The target is ferredoxin-6, a small iron-sulfur electron carrier. The site on it combines a cysteine-containing loop, a helix carrying both hydrophobic and acidic side chains, and the end of the chain. Structures and outcomes here are all computed, so each change in binding is a prediction rather than a measurement.

Target sequence: MAKITYIEHGGAEHVVEVANGLTVMEGARDNNIPGIEADCGGACACSTCHVYVDSAWVEKLPAMDGMEEDMLDFAFEPKPGQSRLTCQLRVSDALDGLVVRMPERQI

The starting design is an 86-residue helical minibinder: GLKKIFESFREALNKLGGKPSPYYREMFKNKKFVEKIIDRLMELYEGSEELKEIFEYIMKNFKKMSDEELSAAFRFLKELKRKARQ

Backbone model:
Amino acid sequence: MAKITYIEHGGAEHVVEVANGLTVMEGARDNNIPGIEADCGGACACSTCHVYVDSAWVEKLPAMDGMEEDMLDFAFEPKPGQSRLTCQLRVSDALDGLVVRMPERQI
Amino acid sequence: GLKKIFESFREALNKLGGKPSPYYREMFKNKKFVEKIIDRLMELYEGSEELKEIFEYIMKNFKKMSDEELSAAFRFLKELKRKARQ
Repeated sequence: MAKITYIEHGGAEHVVEVANGLTVMEGARDNNIPGIEADCGGACACSTCHVYVDSAWVEKLPAMDGMEEDMLDFAFEPKPGQSRLTCQLRVSDALDGLVVRMPERQI
Repeated sequence: GLKKIFESFREALNKLGGKPSPYYREMFKNKKFVEKIIDRLMELYEGSEELKEIFEYIMKNFKKMSDEELSAAFRFLKELKRKARQ
């Protein structure tokens, strides 16, 4: 289990526990957190599960591959170094305390 | 009209040295996502009939495009989005 904080663009915070093995995207969708659209359902064939990762966590996440990097080019206002696709972030105990911020819109 | 559309798309194809990838085809299969991209670009480039015709061409023909053509279409759309930020 990992406790993940999802912060809406307007500042509303959602703290949920997400089971290991799920993705950060699935945590948001399963708990009806607004701001993630996930049009491809997690296949990494879209950019609509985009978030900005809190600065304290940027260096702790696994490296982004070329597929994620390419899809992020279509995301709303991508921020190099901070932008990730949440379908690519698999939950484990190592992510306990993760904070992510929703962009204003997904495209 | 159509001649300008082909010239613009052909120029994008010729300038791209990028490698084709099967996941560009997977992205284009997601019609909802592609429509969101195109709607956003139409907002950013409001009033360009040439771009509208190119977007319609891509939407109509992507299933018949080779992986190289899809890579060029993908890069063309990315370049338009990048230029809109300037």

Binder helix 2 lies against target Ala45, Met67 and Met71. Helix 3 covers the target loop around Cys46 and reaches Ile107, while helix 5 meets target Asp70, Asp73 and Phe74. Each variant is made from the running best, initially the starting design, and mutations always refer to the binder.

Problem: Is Phe33Met predicted to be a gain-of-affinity substitution?

Solution: No, predicted affinity is about unchanged, and the starting design stays. Phe33, in helix 3, packs against target Ala45, Cys46, Ser47, Thr48 and Ile107. Methionine lets go of Ala45 and Thr48 but reaches target Met71. A long, flexible hydrophobic side chain seems able to stand in for the ring.

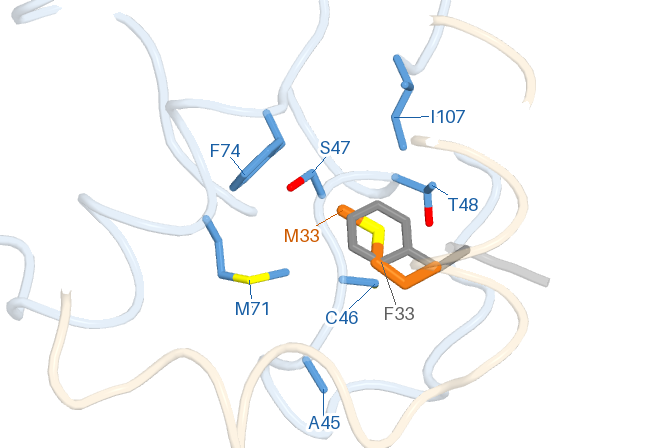
Phe33Met beside target Cys46, Ser47, Met71 and Ile107, with the old side chain gray, the new one orange and target residues blue. Only one of the repeated predictions is pictured each time, with dashes for its possible hydrogen bonds; some don't hold up in repeat predictions, and the text doesn't count them.

Problem: Would Tyr23Asn/Phe33Asp/Phe74Leu be expected to bind better or worse than the running best?

Solution: Far worse in the prediction, so it is dropped. No reliable binding pose emerges. Binder Tyr23 had rested on target Met67 and Met71, and binder Phe74 on target Asp70, Met71 and Phe74. Removing these rings along with Phe33 probably strips much of the hydrophobic contact, and Asp33 brings negative charge to an already acidic site.

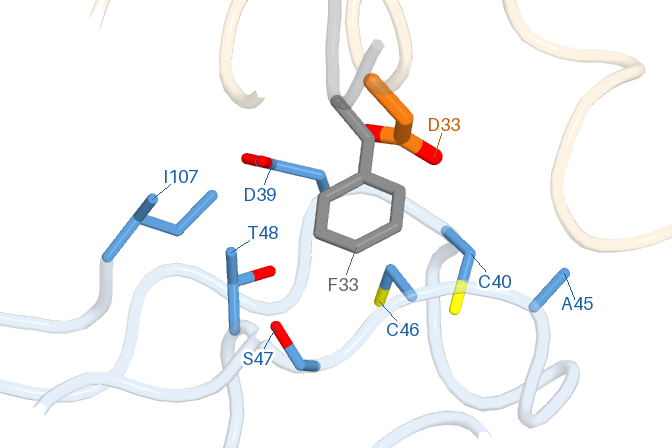
Phe33Asp, laid onto the earlier design's pose, near target Asp39, Cys46, Ser47 and Ile107.

Problem: Assume Glu26Ala/Lys81Phe were introduced. Is binding predicted to drop?

Solution: No, it is predicted to rise, and this becomes the running best. In helix 2, Ala26 only grazes target Ala45, where glutamate had packed. In helix 5, Phe81 gives up the lysine's hydrogen bond to the backbone of target Ala75, but keeps target Phe74 and adds Ile107. Extra hydrophobic packing and less negative charge could each help; their shares cannot be separated.

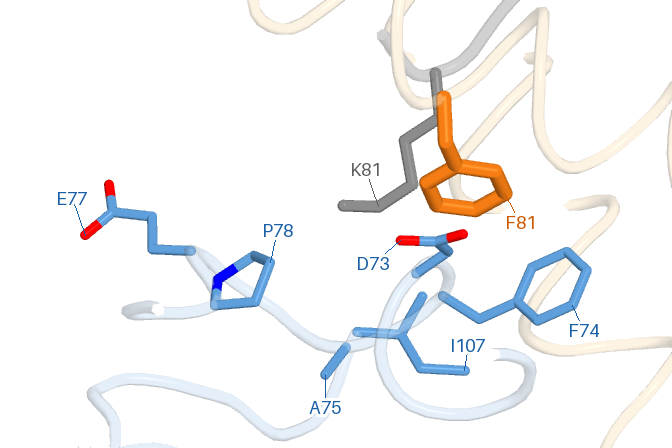
Lys81Phe beside target Phe74, Ala75 and Ile107.

Problem: Does Tyr23Phe/Arg40Ile/Lys78Asn make the modelled binder stickier?

Solution: No, it is predicted to be far less sticky and is set aside. With no dependable pose, only the old contacts offer clues. Tyr23 touched target Met67, Arg40 packed on target Arg105 and Ile107, and Lys78 formed salt bridges with target Asp70 and Asp73. Neutral asparagine cannot replace those bridges, which may be part of the cost.

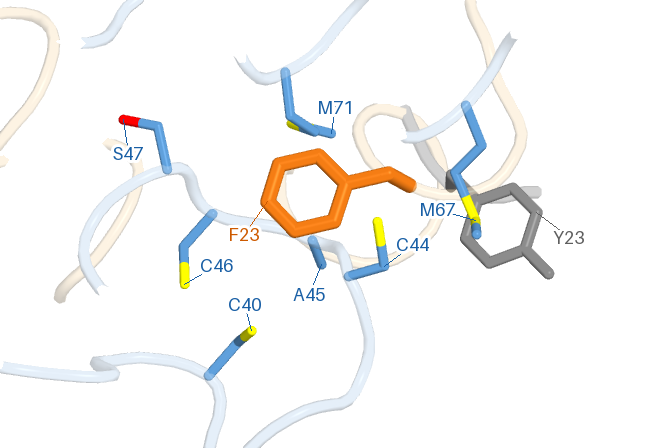
Tyr23Phe, laid onto the earlier design's pose, near target Ala45, Met67 and Met71.

Problem: Is Phe33Leu/Lys78Val a gain-of-affinity change in the model?

Solution: No, it reduces predicted affinity and is not kept. Leu33 only brushes the target surface around Cys46, Ser47 and Thr48. Val78 still packs on target Asp73 and Phe74 but loses the salt bridges, although binder Arg75 picks up target Asp70. Looser packing and lost charge pairing are both plausible causes.

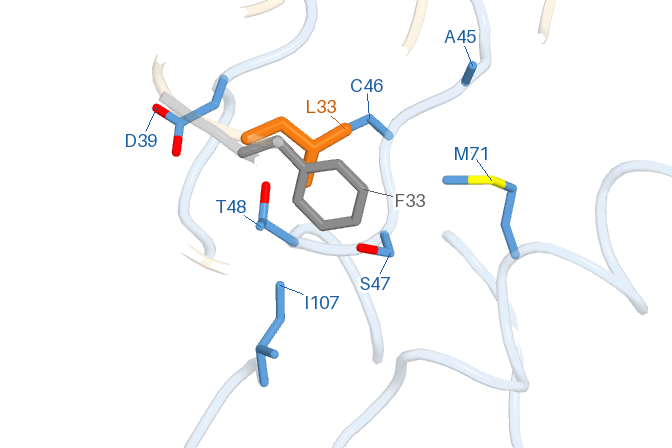
Phe33Leu beside target Cys46, Ser47, Thr48 and Ile107.

Problem: Would the Lys36Arg variant be predicted to bind better or worse than the running best?

Solution: Better, and it becomes the running best. Like lysine, this helix 3 arginine bridges to target Glu37 and Asp39 and packs on Ile107. Its broad guanidinium group may engage the neighboring carboxylates more effectively. Contacts also shift elsewhere, with binder Ser21 gaining a hydrogen bond to target Asp70, so the benefit need not be purely local.

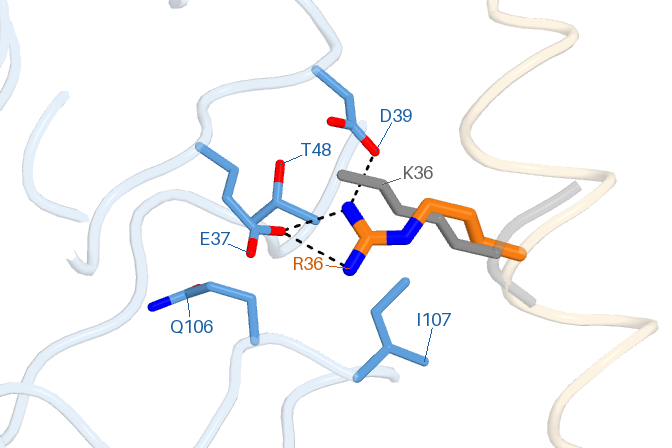
Lys36Arg beside target Glu37, Asp39 and Ile107.

Problem: Assume Phe33Leu/Arg40Ile/Lys78Arg were introduced. Is binding predicted to drop?

Solution: Yes, it is predicted to drop steeply, and the variant is discarded. Arg78 preserves the bridges to target Asp70 and Asp73. Ile40 keeps target Ile107 and removes a positive charge near target Arg105. However, Leu33 again makes only glancing contact, and binder Arg85 loses its bridge to Asp73. Relieving a possible repulsion does not rescue this combination.

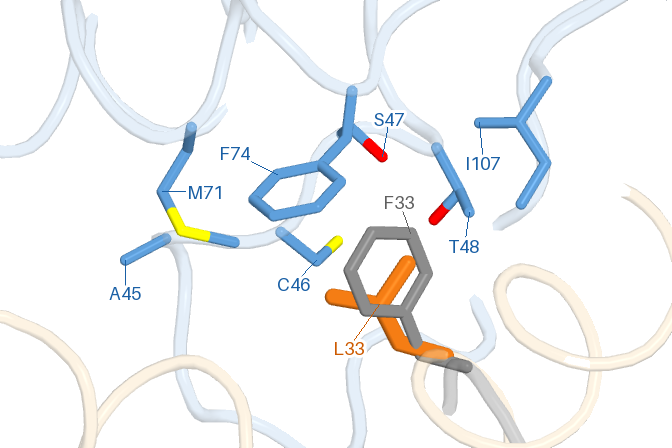
Phe33Leu with target Cys46, Ser47, Met71 and Ile107.

Problem: Does Leu77Met make this binder stickier in the prediction?

Solution: No, it is computed to be much less sticky, so Leu77 stays. In helix 5, methionine packs on target Phe74, which leucine hardly reached. Meanwhile binder Arg82 and Arg85 lose contacts with target Asp73, and other contacts rearrange. The local packing does not explain so large a decline.

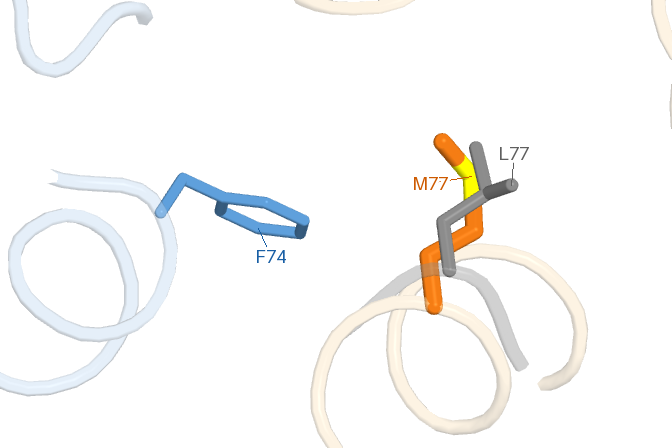
Leu77Met beside target Phe74.

Problem: Is Arg40Thr/Lys78Tyr expected to be a gain-of-affinity change?

Solution: No, predicted affinity falls sharply, and neither mutation is kept. The short Thr40 scarcely reaches target Ile107. Tyr78 retains packing on target Asp73 and Phe74, but offers a hydrogen bond to Asp73 in place of the salt bridges. Losing both reach and positive charge probably suits this acidic site poorly.

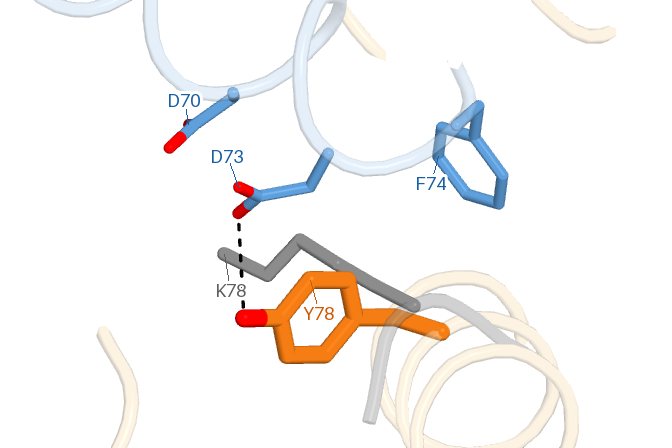
Lys78Tyr beside target Asp70, Asp73 and Phe74.

Problem: Would Ala26Leu/Arg36His/Arg82Lys bind better or worse than the running best in the model?

Solution: Far worse by prediction, leaving the running best unchanged. Leu26 packs on target Ala45, as alanine does in this background. His36, shorter and mostly neutral, keeps target Ile107 but loses the bridges to Glu37 and Asp39. Lys82 loses the bridge to target Asp73. The missing charge pairs are the likeliest explanation.

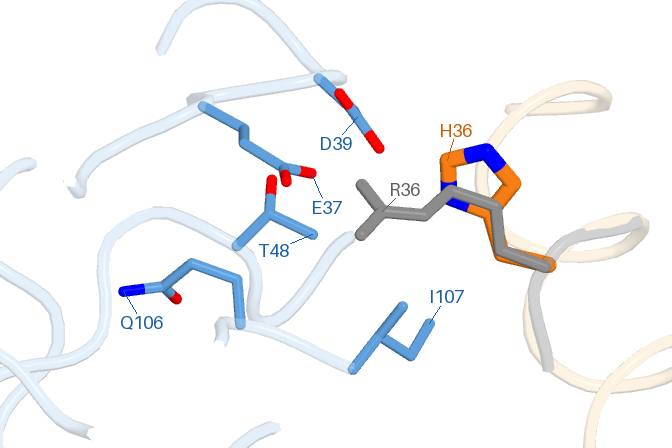
Arg36His beside target Glu37, Asp39 and Ile107.

Problem: Assume Ala26Leu/Met27Ile/Arg85Gln were introduced. Is binding predicted to drop?

Solution: Yes, a large drop is predicted, and the variant is left behind. Leu26 stays on target Ala45, while Ile27 trades target Phe74 for Ala45 and Met71. Gln85 hydrogen-bonds to the backbone of target Ala75 and Glu77, but gives up the Asp73 bridge and packing on Pro78. The new contacts apparently cannot make up for those lost.

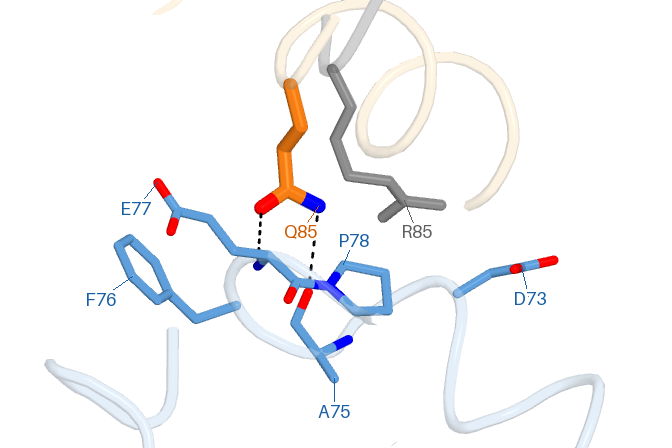
Arg85Gln beside target Asp73, Ala75, Glu77 and Pro78.

Problem: Does Asn30Gly/Phe33Leu/Ile37Val make the binder stickier, as computed?

Solution: No, it is predicted to be far less sticky and goes no further. The model cannot place it with confidence. Asn30, in a binder loop, had hydrogen-bonded to the backbone of target Asp39, and Ile37 had packed on target Phe74 and Ile107. Shrinking both along with Phe33 may leave this stretch underpacked.

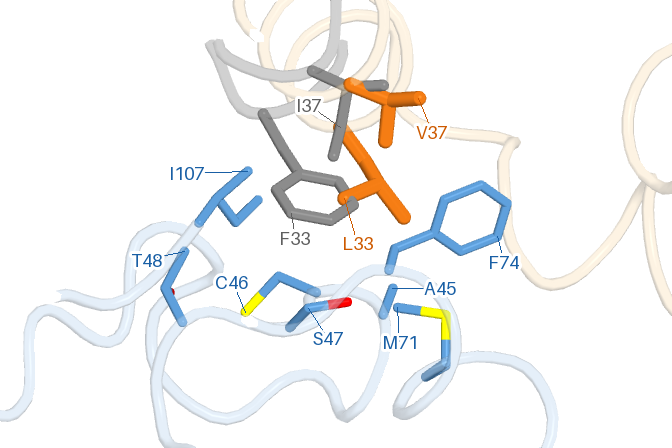
Phe33Leu and Ile37Val near target Cys46, Ser47, Phe74 and Ile107.

Problem: Is Phe33Leu/Arg40Met/Arg82Tyr predicted to be a gain-of-affinity change?

Solution: No, predicted affinity is much lower, and it is not adopted. Its pose is uncertain. The mutations remove the ring at 33, the arginine against target Ile107 and the arginine bridging to target Asp73, so the blame cannot be assigned to any one.

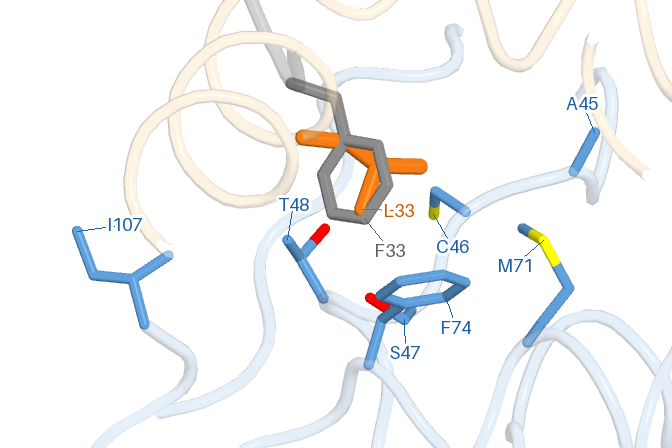
Phe33Leu near target Cys46, Thr48 and Ile107.

Problem: Would Met27Leu/Ile37Phe be expected to bind better or worse than the running best?

Solution: Far worse in the prediction, so both original residues stay. No trustworthy pose is found. Met27 and Ile37 both packed on target Phe74. A branched leucine and a bulky ring may crowd that surface despite remaining hydrophobic.

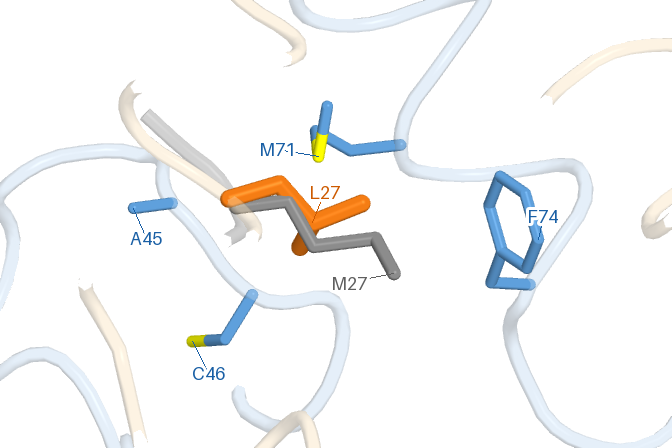
Met27Leu near target Ala45, Met71 and Phe74.

Problem: Assume Tyr24Gln/Phe33Tyr/Ile37Val were introduced. Is binding predicted to drop?

Solution: No, it is predicted to rise, making this the running best. Tyr33 keeps the ring's packing on target Cys46, Ser47, Thr48 and Ile107, trades Phe74 for Asp39 and Met71, and hydrogen-bonds to the backbone and side chain of Ser47. Val37 retains target Phe74 and Ile107. Gln24 grazes target Asp70, where Tyr24 had no steady contact. A hydroxyl meeting a polar loop is an appealing explanation, but no variant isolates it.

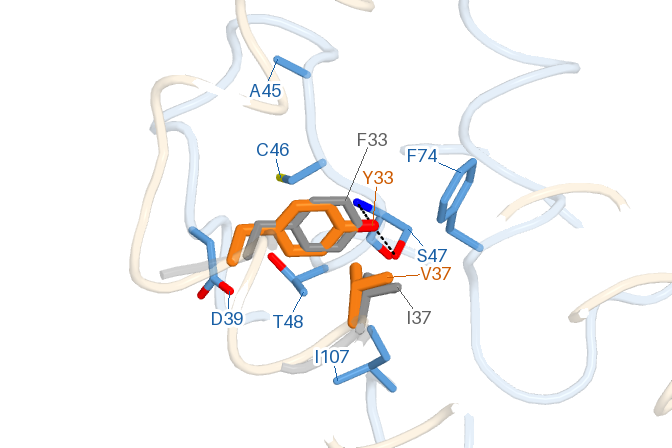
Phe33Tyr and Ile37Val beside target Asp39, Ser47, Phe74 and Ile107.

Problem: Does Asn14Lys make the modelled binder stickier?

Solution: No, it is predicted to be about equally sticky, and Asn14 stays. Neither side chain at this helix 1 position makes steady contact with the target, so the added charge probably has no partner.

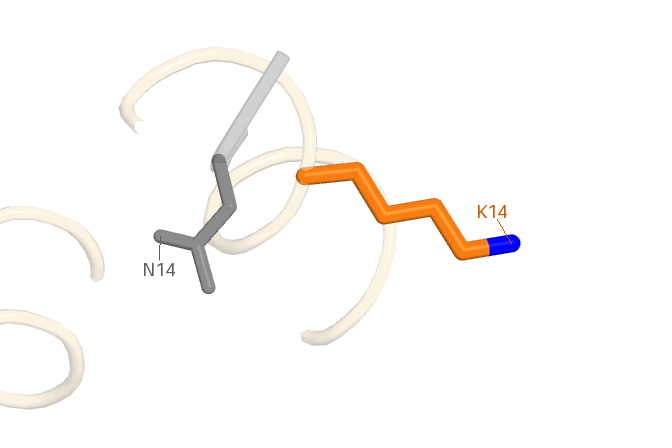
Asn14Lys, with no target residue close enough to be drawn.

Problem: Is Leu77Met predicted to be a gain-of-affinity substitution in the current running best?

Solution: No, predicted affinity is essentially unchanged, and leucine is retained. Both side chains pack on target Phe74. The same mutation fared far worse earlier, suggesting that its effect depends on the surrounding residues.

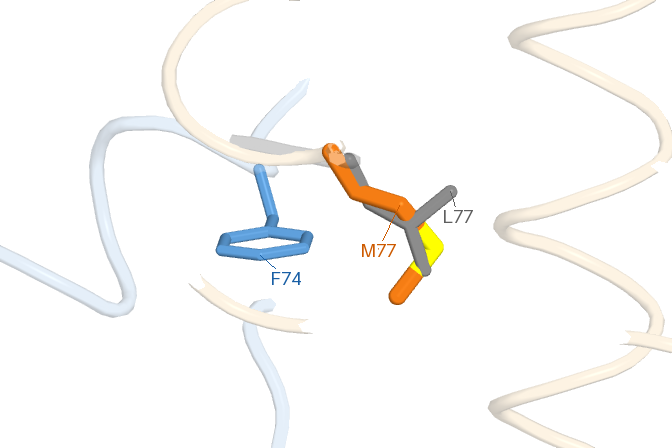
Leu77Met next to target Phe74.

The overall best design carries Tyr24Gln/Glu26Ala/Phe33Tyr/Lys36Arg/Ile37Val/Lys81Phe. It has a confidently modelled interface and is predicted to bind far better than the start.

Final sequence: GLKKIFESFREALNKLGGKPSPYQRAMFKNKKYVERVIDRLMELYEGSEELKEIFEYIMKNFKKMSDEELSAAFRFLKELFRKARQ

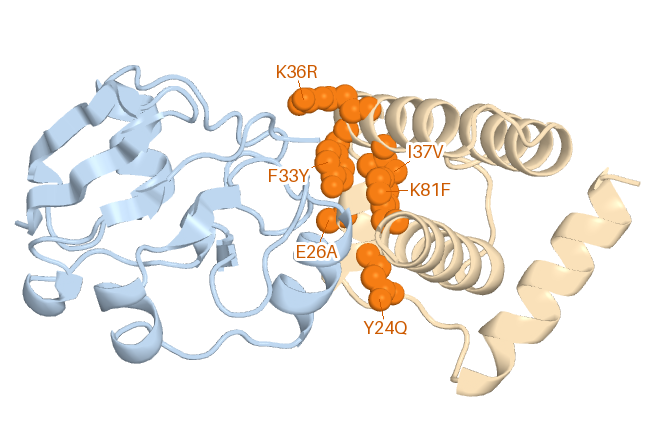
The final complex, with the target pale blue, the binder pale orange and side chains that differ from the start as orange spheres.

The predictions favor a hydrophobic center edged with positive charge. Binder position 33 suits a large side chain on the target's Cys46–Thr48 loop, with tyrosine also able to hydrogen-bond to Ser47. Binder Tyr23, Met27, Val37, Phe74, Leu77 and Phe81 cover the patch formed by target Met67, Met71, Phe74 and Ile107. Around it, arginine is favored at binder position 36, facing target Glu37 and Asp39, while binder Lys78, Arg82 and Arg85 pair with target Asp70 or Asp73.

The predictions argue against leucine or aspartate at binder position 33, a bulky ring at 37, and neutralizing those basic residues. They also favor keeping binder Arg40, despite its closeness to target Arg105. These cautions come from combined mutations, so they are less certain for any single position.